# Substitutions in a minibinder against an OB domain-containing protein

The target is an OB domain-containing protein from a Blastocatellia bacterium, possibly just one domain of it.

Target sequence: MLISQLNADPLRRKDKNVTVTGVVRATYQTPFAFFTIEDATGTMFCRTNVELPLPGAHIKVDGKLFIGIPEGCSLPLMLVDEKTRSYVAHTNACGLNGCEFATKNSQEIAA

Starting binder sequence: SLERRRYRRALAEWIRLQLKWADAIGSGKVSKAEIKRIERQMPRGFKVYQRAMKELEAEEAAQ

In silico complex, binder last:
Amino acid sequence: MLISQLNADPLRRKDKNVTVTGVVRATYQTPFAFFTIEDATGTMFCRTNVELPLPGAHIKVDGKLFIGIPEGCSLPLMLVDEKTRSYVAHTNACGLNGCEFATKNSQEIAA
Amino acid sequence: SLERRRYRRALAEWIRLQLKWADAIGSGKVSKAEIKRIERQMPRGFKVYQRAMKELEAEEAAQ
Repeated sequence: MLISQLNADPLRRKDKNVTVTGVVRATYQTPFAFFTIEDATGTMFCRTNVELPLPGAHIKVDGKLFIGIPEGCSLPLMLVDEKTRSYVAHTNACGLNGCEFATKNSQEIAA
Repeated sequence: SLERRRYRRALAEWIRLQLKWADAIGSGKVSKAEIKRIERQMPRGFKVYQRAMKELEAEEAAQ
């Protein structure tokens, strides 16, 4: 779903599973491991328990929408608690056969 | 409605504060004092949002 749809009425999705797709813009180690994902409509925070993605990665995140004060943090935040992540394949992939880039697509690299 | 407008405004402000906070902590060019100032604003913004949310919920339940 579009990030603007979440930002317009997040209460409808609080504690429910949501899916967002976009480009990772920044990653953070503190106050906890999280990153920002951006689509054409907005930016969303994602908390993760696995390896942070690289900035610039185009990913799809499935997770639960959290609204509140995260454990170990004194700040109220809205974020997606990542459950699964997949990397979006490039639309201009280099022909795929024998290409090192093709073998490193999101399905082989994804955590 | 007035309640819906207040809700949207409060929500947008709280989201803006979150984005401002992330930019500040990630840039390395924003002072600790400015980061702390933003962090003081975030709970205030959240309370405004929560109040507006409750008012909108009450208004919609009355319809």

All structures and effects on binding here are computed estimates, presumably reasonable, but not measurements.

## Step 1

Q: What does Q18→W, in the binder's first helix, do to the starting design?

A: It is predicted to be strongly deleterious. Binder Q18 lies against target F45 and L77 and hydrogen-bonds to the backbone of target M78. With tryptophan, the calculation cannot place the binder reliably, so the new contacts are unknown. A bulky, rigid ring probably cannot fit where a slender side chain reaches the target's backbone. The starting design remains the baseline.

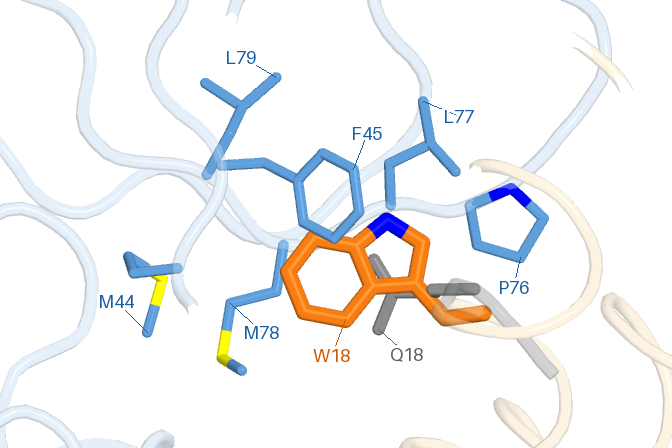
Q18→W near target F45, L77 and M78, with the old side chain gray, the new one orange and target residues blue. Here and below, any dashes link polar atoms that lie close in one sampled model; the text follows the consensus of the predictions, so the two can differ.

## Step 2

Q: How does A33→G, in the second helix, compare with the baseline?

A: The calculation is about indifferent to it. Neither residue makes lasting contact with the target, so removing the methyl group takes nothing directly from the interface. Elsewhere, binder Y7 loses its hydrogen bond to target D9 and binder L11 leaves target A8, at no evident cost. The baseline stands.

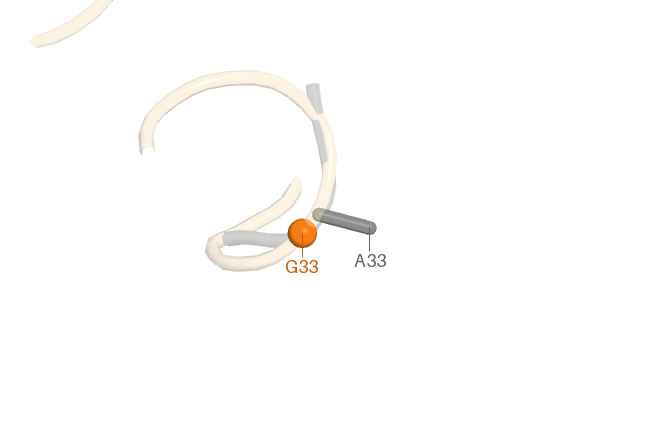
A33→G, with no target residue near enough to be shown.

## Step 3

Q: What follows from E39→V in the second helix?

A: This substitution is strongly disfavored by the calculation and is dropped. Valine touches target L75 just as glutamate does, but binder P43 loses target P76 and binder L11 loses target A8. These changes hardly explain so large a penalty. One possibility is that β-branched valine, a poorer helix former, unsettles this stretch of the binder.

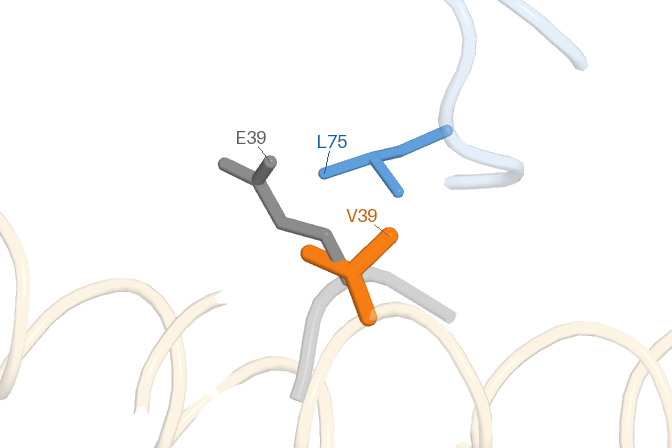
E39→V beside target L75.

## Step 4

Q: How do W14→V and I25→W fare together in the first helix?

A: The pair is predicted to be highly deleterious, and neither is kept. Binder W14 covers target I67, P76, L77 and M78 and hydrogen-bonds to the P76 backbone, whereas valine has no persistent contact. Binder I25 rests on target Y28, while tryptophan only grazes Y28 and T30. Target F45 also trades binder W21 for binder L19. Both substitutions reduce local packing, so the blame cannot be assigned to either alone.

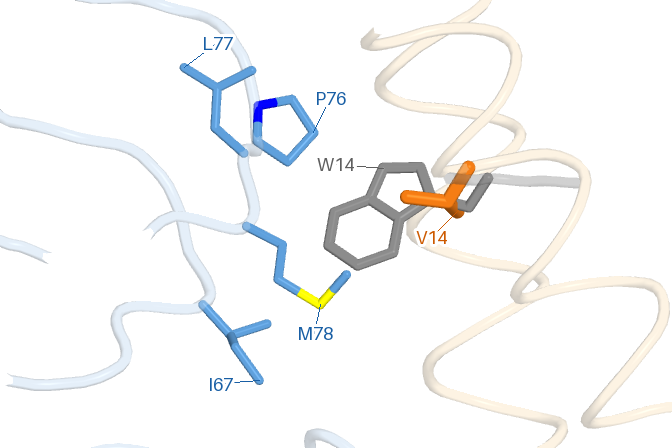
W14→V near target I67, P76, L77 and M78.

## Step 5

Q: What happens with Q18→K in the binder?

A: The predicted effect is roughly neutral. Lysine keeps the contact with target F45 and the hydrogen bond to the M78 backbone, though it gives up target L77, and binder Y7 loses its bond to target D9. Taken with step 1, this suggests that the site suits a slim, flexible chain tipped with a hydrogen-bond donor. The baseline keeps Q18.

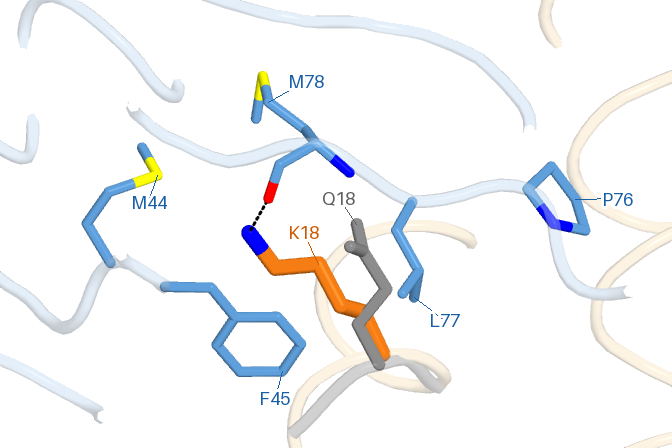
Q18→K near target F45, L77 and M78.

## Step 6

Q: Where does A22→L, in the first helix, leave the design?

A: The calculation disfavors it, so alanine stays. Binder A22 sits against target F45, and its backbone hydrogen-bonds to target Y28. Leucine touches more of the target, reaching Y28, T36 and F45, but the hydrogen bond disappears, as do the links from binder Y7 to target D9 and binder L11 to target A8. The larger side chain may prevent the helix from seating closely.

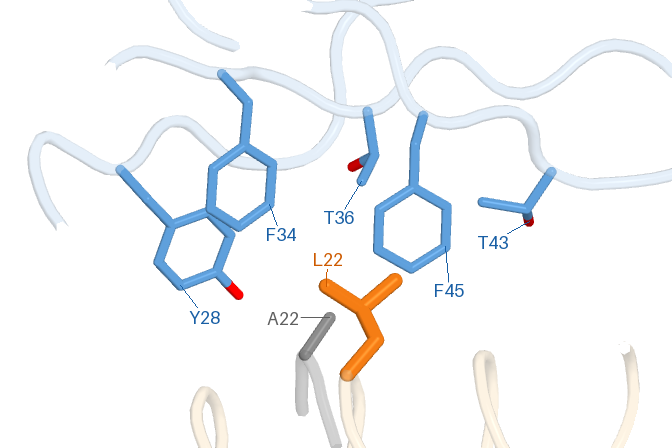
A22→L among target Y28, F34, T36, T43 and F45.

## Step 7

Q: What is the effect of combining Y49→L and Q50→I in the second helix?

A: Together they are predicted to be beneficial and form the new baseline. Binder Y49 only brushes target P10 and L11, Q50 has no stable contact, and neither replacement engages the target consistently. The contacts therefore do not explain the gain. A more aliphatic surface might improve the helix's own packing, but the contributions of the two substitutions cannot be separated.

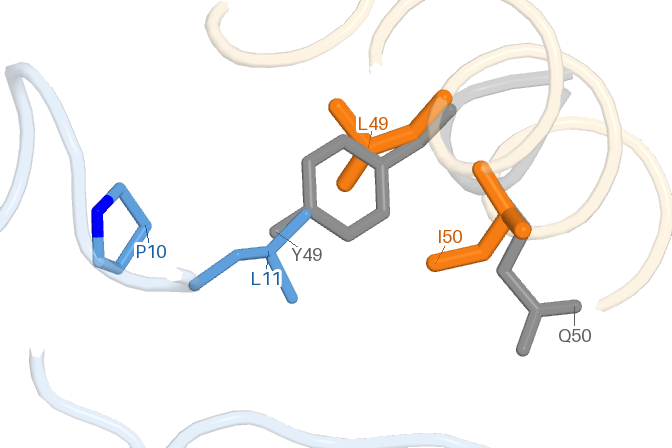
Y49→L and Q50→I near target P10 and L11.

## Step 8

Q: How does M53→Y, further along the second helix, affect the baseline?

A: It is favored by the calculation and carried forward. Methionine touches only target L11, while tyrosine lies against both L11 and R12. Binder L49 now meets target L11 too, and binder Y7 packs against target D9. A broad aromatic ring plausibly suits this short target helix because it can cover a leucine and the long side chain of an arginine at once.

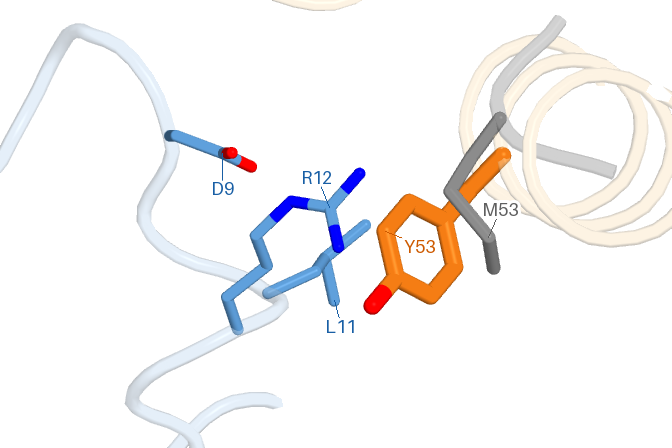
M53→Y near target D9, L11 and R12.

## Step 9

Q: What comes of W14→F in the first helix?

A: The substitution is predicted to be beneficial, and F14 joins the baseline. At this stage binder W14 contacts target P76, L77 and M78, whereas phenylalanine retains only P76. Contacts alone do not account for an improvement. Perhaps the smaller side chain lets the rest of the interface settle more comfortably.

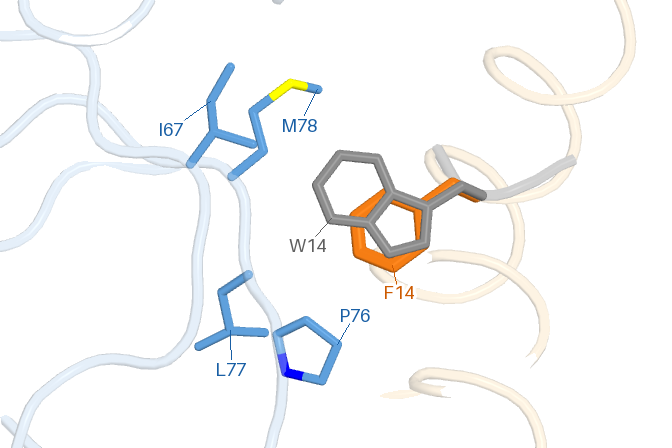
W14→F near target I67, P76, L77 and M78.

## Step 10

Q: How does the binder respond to Y53→M?

A: The reversion is predicted to be deleterious, so Y53 stays. Methionine holds target L11 but loses R12. Binder L49 and I50 also come away from target L11, and binder E60 loses its salt bridge with target R12. New contacts, from binder Y7 to the target L11 backbone and from binder F14 to target L77, do not compensate. In agreement with step 8, tyrosine seems to support a whole cluster of neighboring interactions.

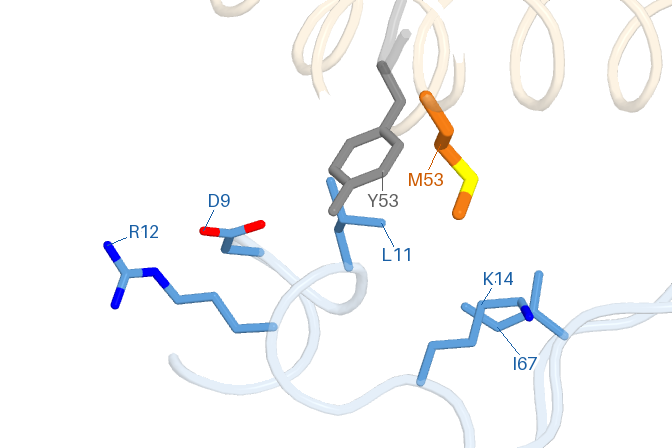
Y53→M near target D9, L11 and R12.

## Step 11

Q: What does the calculation make of W21→K in the first helix?

A: It disfavors the substitution strongly, and W21 is retained. The binder's tryptophan nestles among target P31, F34, L75 and L77, while lysine only skims L75. Binder F14 gains target L77 and binder P43 gains target L75, to little avail. A narrow, charged side chain probably cannot replace a broad ring in such a hydrophobic site.

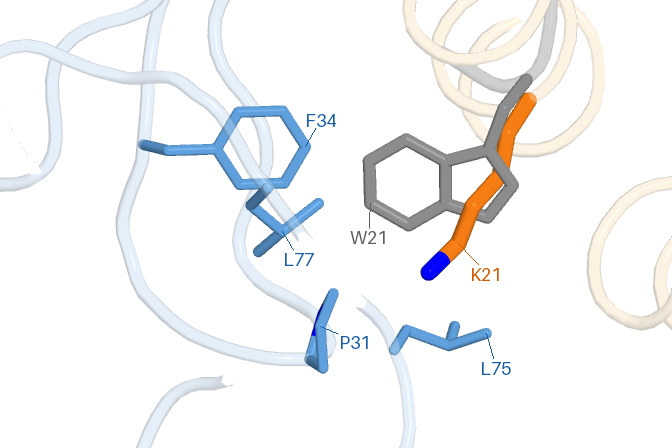
W21→K near target P31, F34, L75 and L77.

## Step 12

Q: What is the result of F46→Y in the second helix?

A: It comes out approximately neutral in the prediction. Binder F46 touches target I67 and P76. Tyrosine keeps P76 and loses I67, while binder F14 picks up target L77. The added hydroxyl finds no hydrogen-bond partner on the target, and either ring appears adequate against the proline. F46 remains in the baseline.

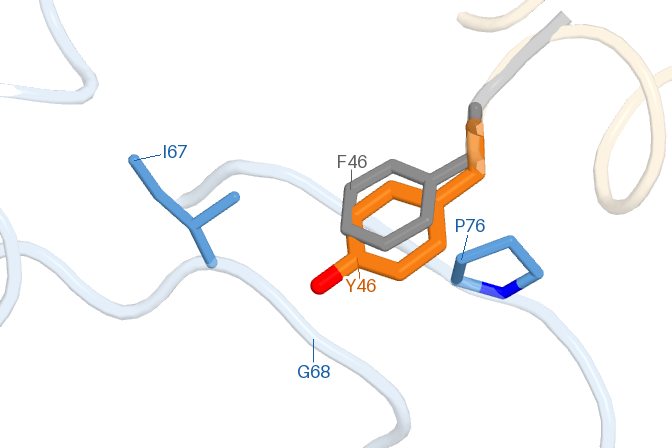
F46→Y near target I67, G68 and P76.

## Step 13

Q: How does F14→N in the binder measure up?

A: The calculation shows no clear preference, and F14 stays. Phenylalanine rests on target P76, whereas asparagine has no sustained contact with the target. That packing thus appears dispensable in this baseline. It also suggests that the gain in step 9 owes more to removing tryptophan than to anything specific about phenylalanine.

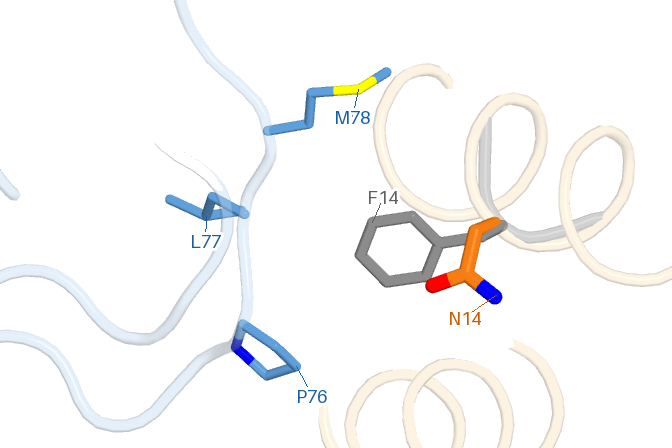
F14→N near target P76, L77 and M78.

## Step 14

Q: What happens when the binder's first helix receives L11→A?

A: The change is predicted to be about neutral and is not adopted. Binder L11 touches target A8 and P10, and alanine keeps only P10. Meanwhile, binder Y7 hydrogen-bonds to the backbone of target L11, binder F14 meets target L77, and binder W21 meets target F45. These adjustments may offset the loss, or the leucine may simply contribute little.

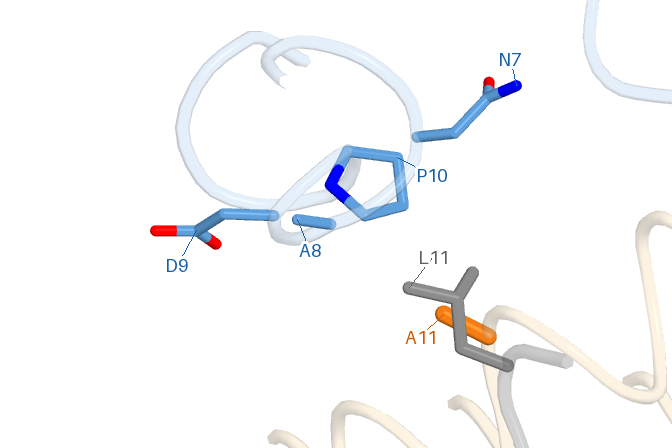
L11→A near target N7, A8, D9 and P10.

## Step 15

Q: What about the binder's L11→A together with P43→V in the second helix?

A: The pair is neither favored nor disfavored to any clear degree, leaving the baseline unchanged. Alanine again keeps target P10 and loses A8, and the same new contacts appear for binder Y7 and F14. Valine lies against target P76 as proline does. Since L11→A alone is about neutral, position 43 seems to accept either compact, nonpolar residue.

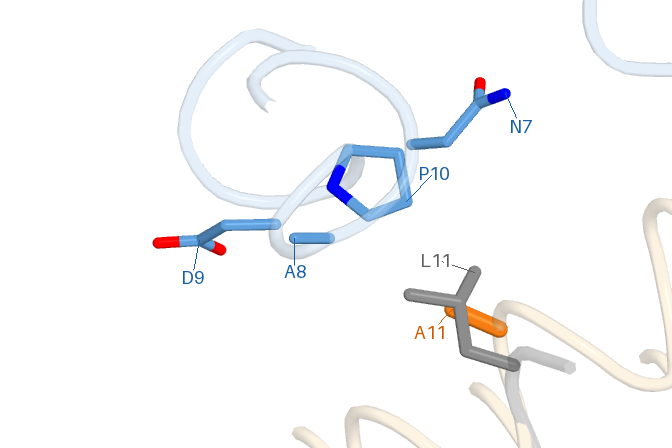
L11→A, one substitution of the pair, near target N7, A8, D9 and P10.

## Step 16

Q: What does A22→P do in the first helix?

A: The calculation finds it deleterious, and it is discarded. Proline preserves alanine's packing against target Y28 and F45 but loses the backbone hydrogen bond to Y28. Binder L19 also leaves target F45, although binder W21 gains F45 and binder P43 gains target L75. Proline may distort the helix. Like leucine in step 6, it appears to spoil the close approach that the hydrogen bond needs.

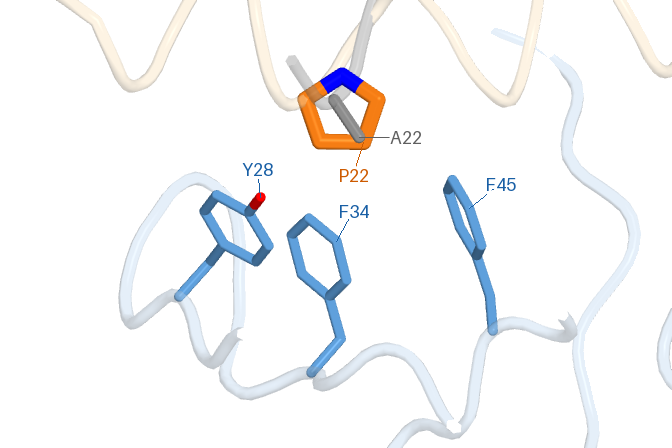
A22→P near target Y28, F34 and F45.

## The final design

The best design is the baseline reached in step 9, carrying W14→F, Y49→L, Q50→I and M53→Y. The calculation strongly favors it over the start and is confident in its interface.

Final binder sequence: SLERRRYRRALAEFIRLQLKWADAIGSGKVSKAEIKRIERQMPRGFKVLIRAYKELEAEEAAQ

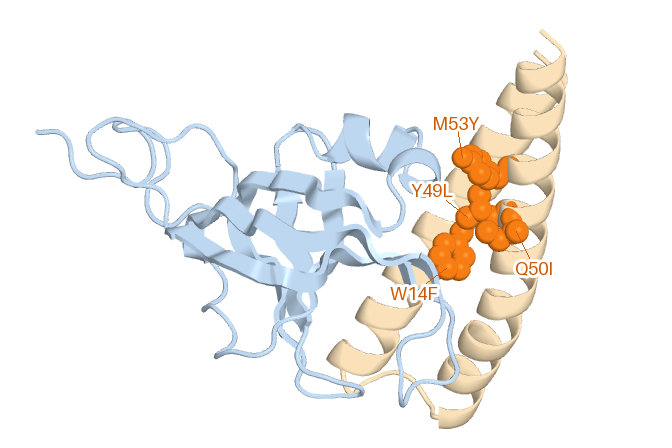
The final complex, with the target pale blue, the binder pale orange and the side chains that differ from the start as orange spheres.

## What this target wants from a binder

Along the first helix, the predictions favor a large aromatic at binder position 21, set among target P31, F34, L75 and L77. They favor a slender donor at 18, glutamine or lysine, to reach the target M78 backbone, and alanine at 22, where the binder backbone bonds to target Y28. Binder I15, L19 and I25 add nonpolar packing, though none is tested alone.

Along the second helix, they favor tyrosine at 53 against target L11 and R12, accompanied by L49 and I50 on that leucine and E60 paired with that arginine. Glutamate is preferred to valine at 39, beside target L75, for uncertain reasons.

Other binder positions look more permissive: 11 accepts leucine or alanine, 14 phenylalanine or asparagine, 43 proline or valine, and 46 phenylalanine or tyrosine.

The predictions argue most strongly against tryptophan at 18, lysine at 21, valine at 39 and the pairing of V14 with W25. They also disfavor leucine or proline at 22, methionine at 53 and tryptophan at 14. As positions 14 and 22 show, touching more of this target does not by itself improve predicted binding.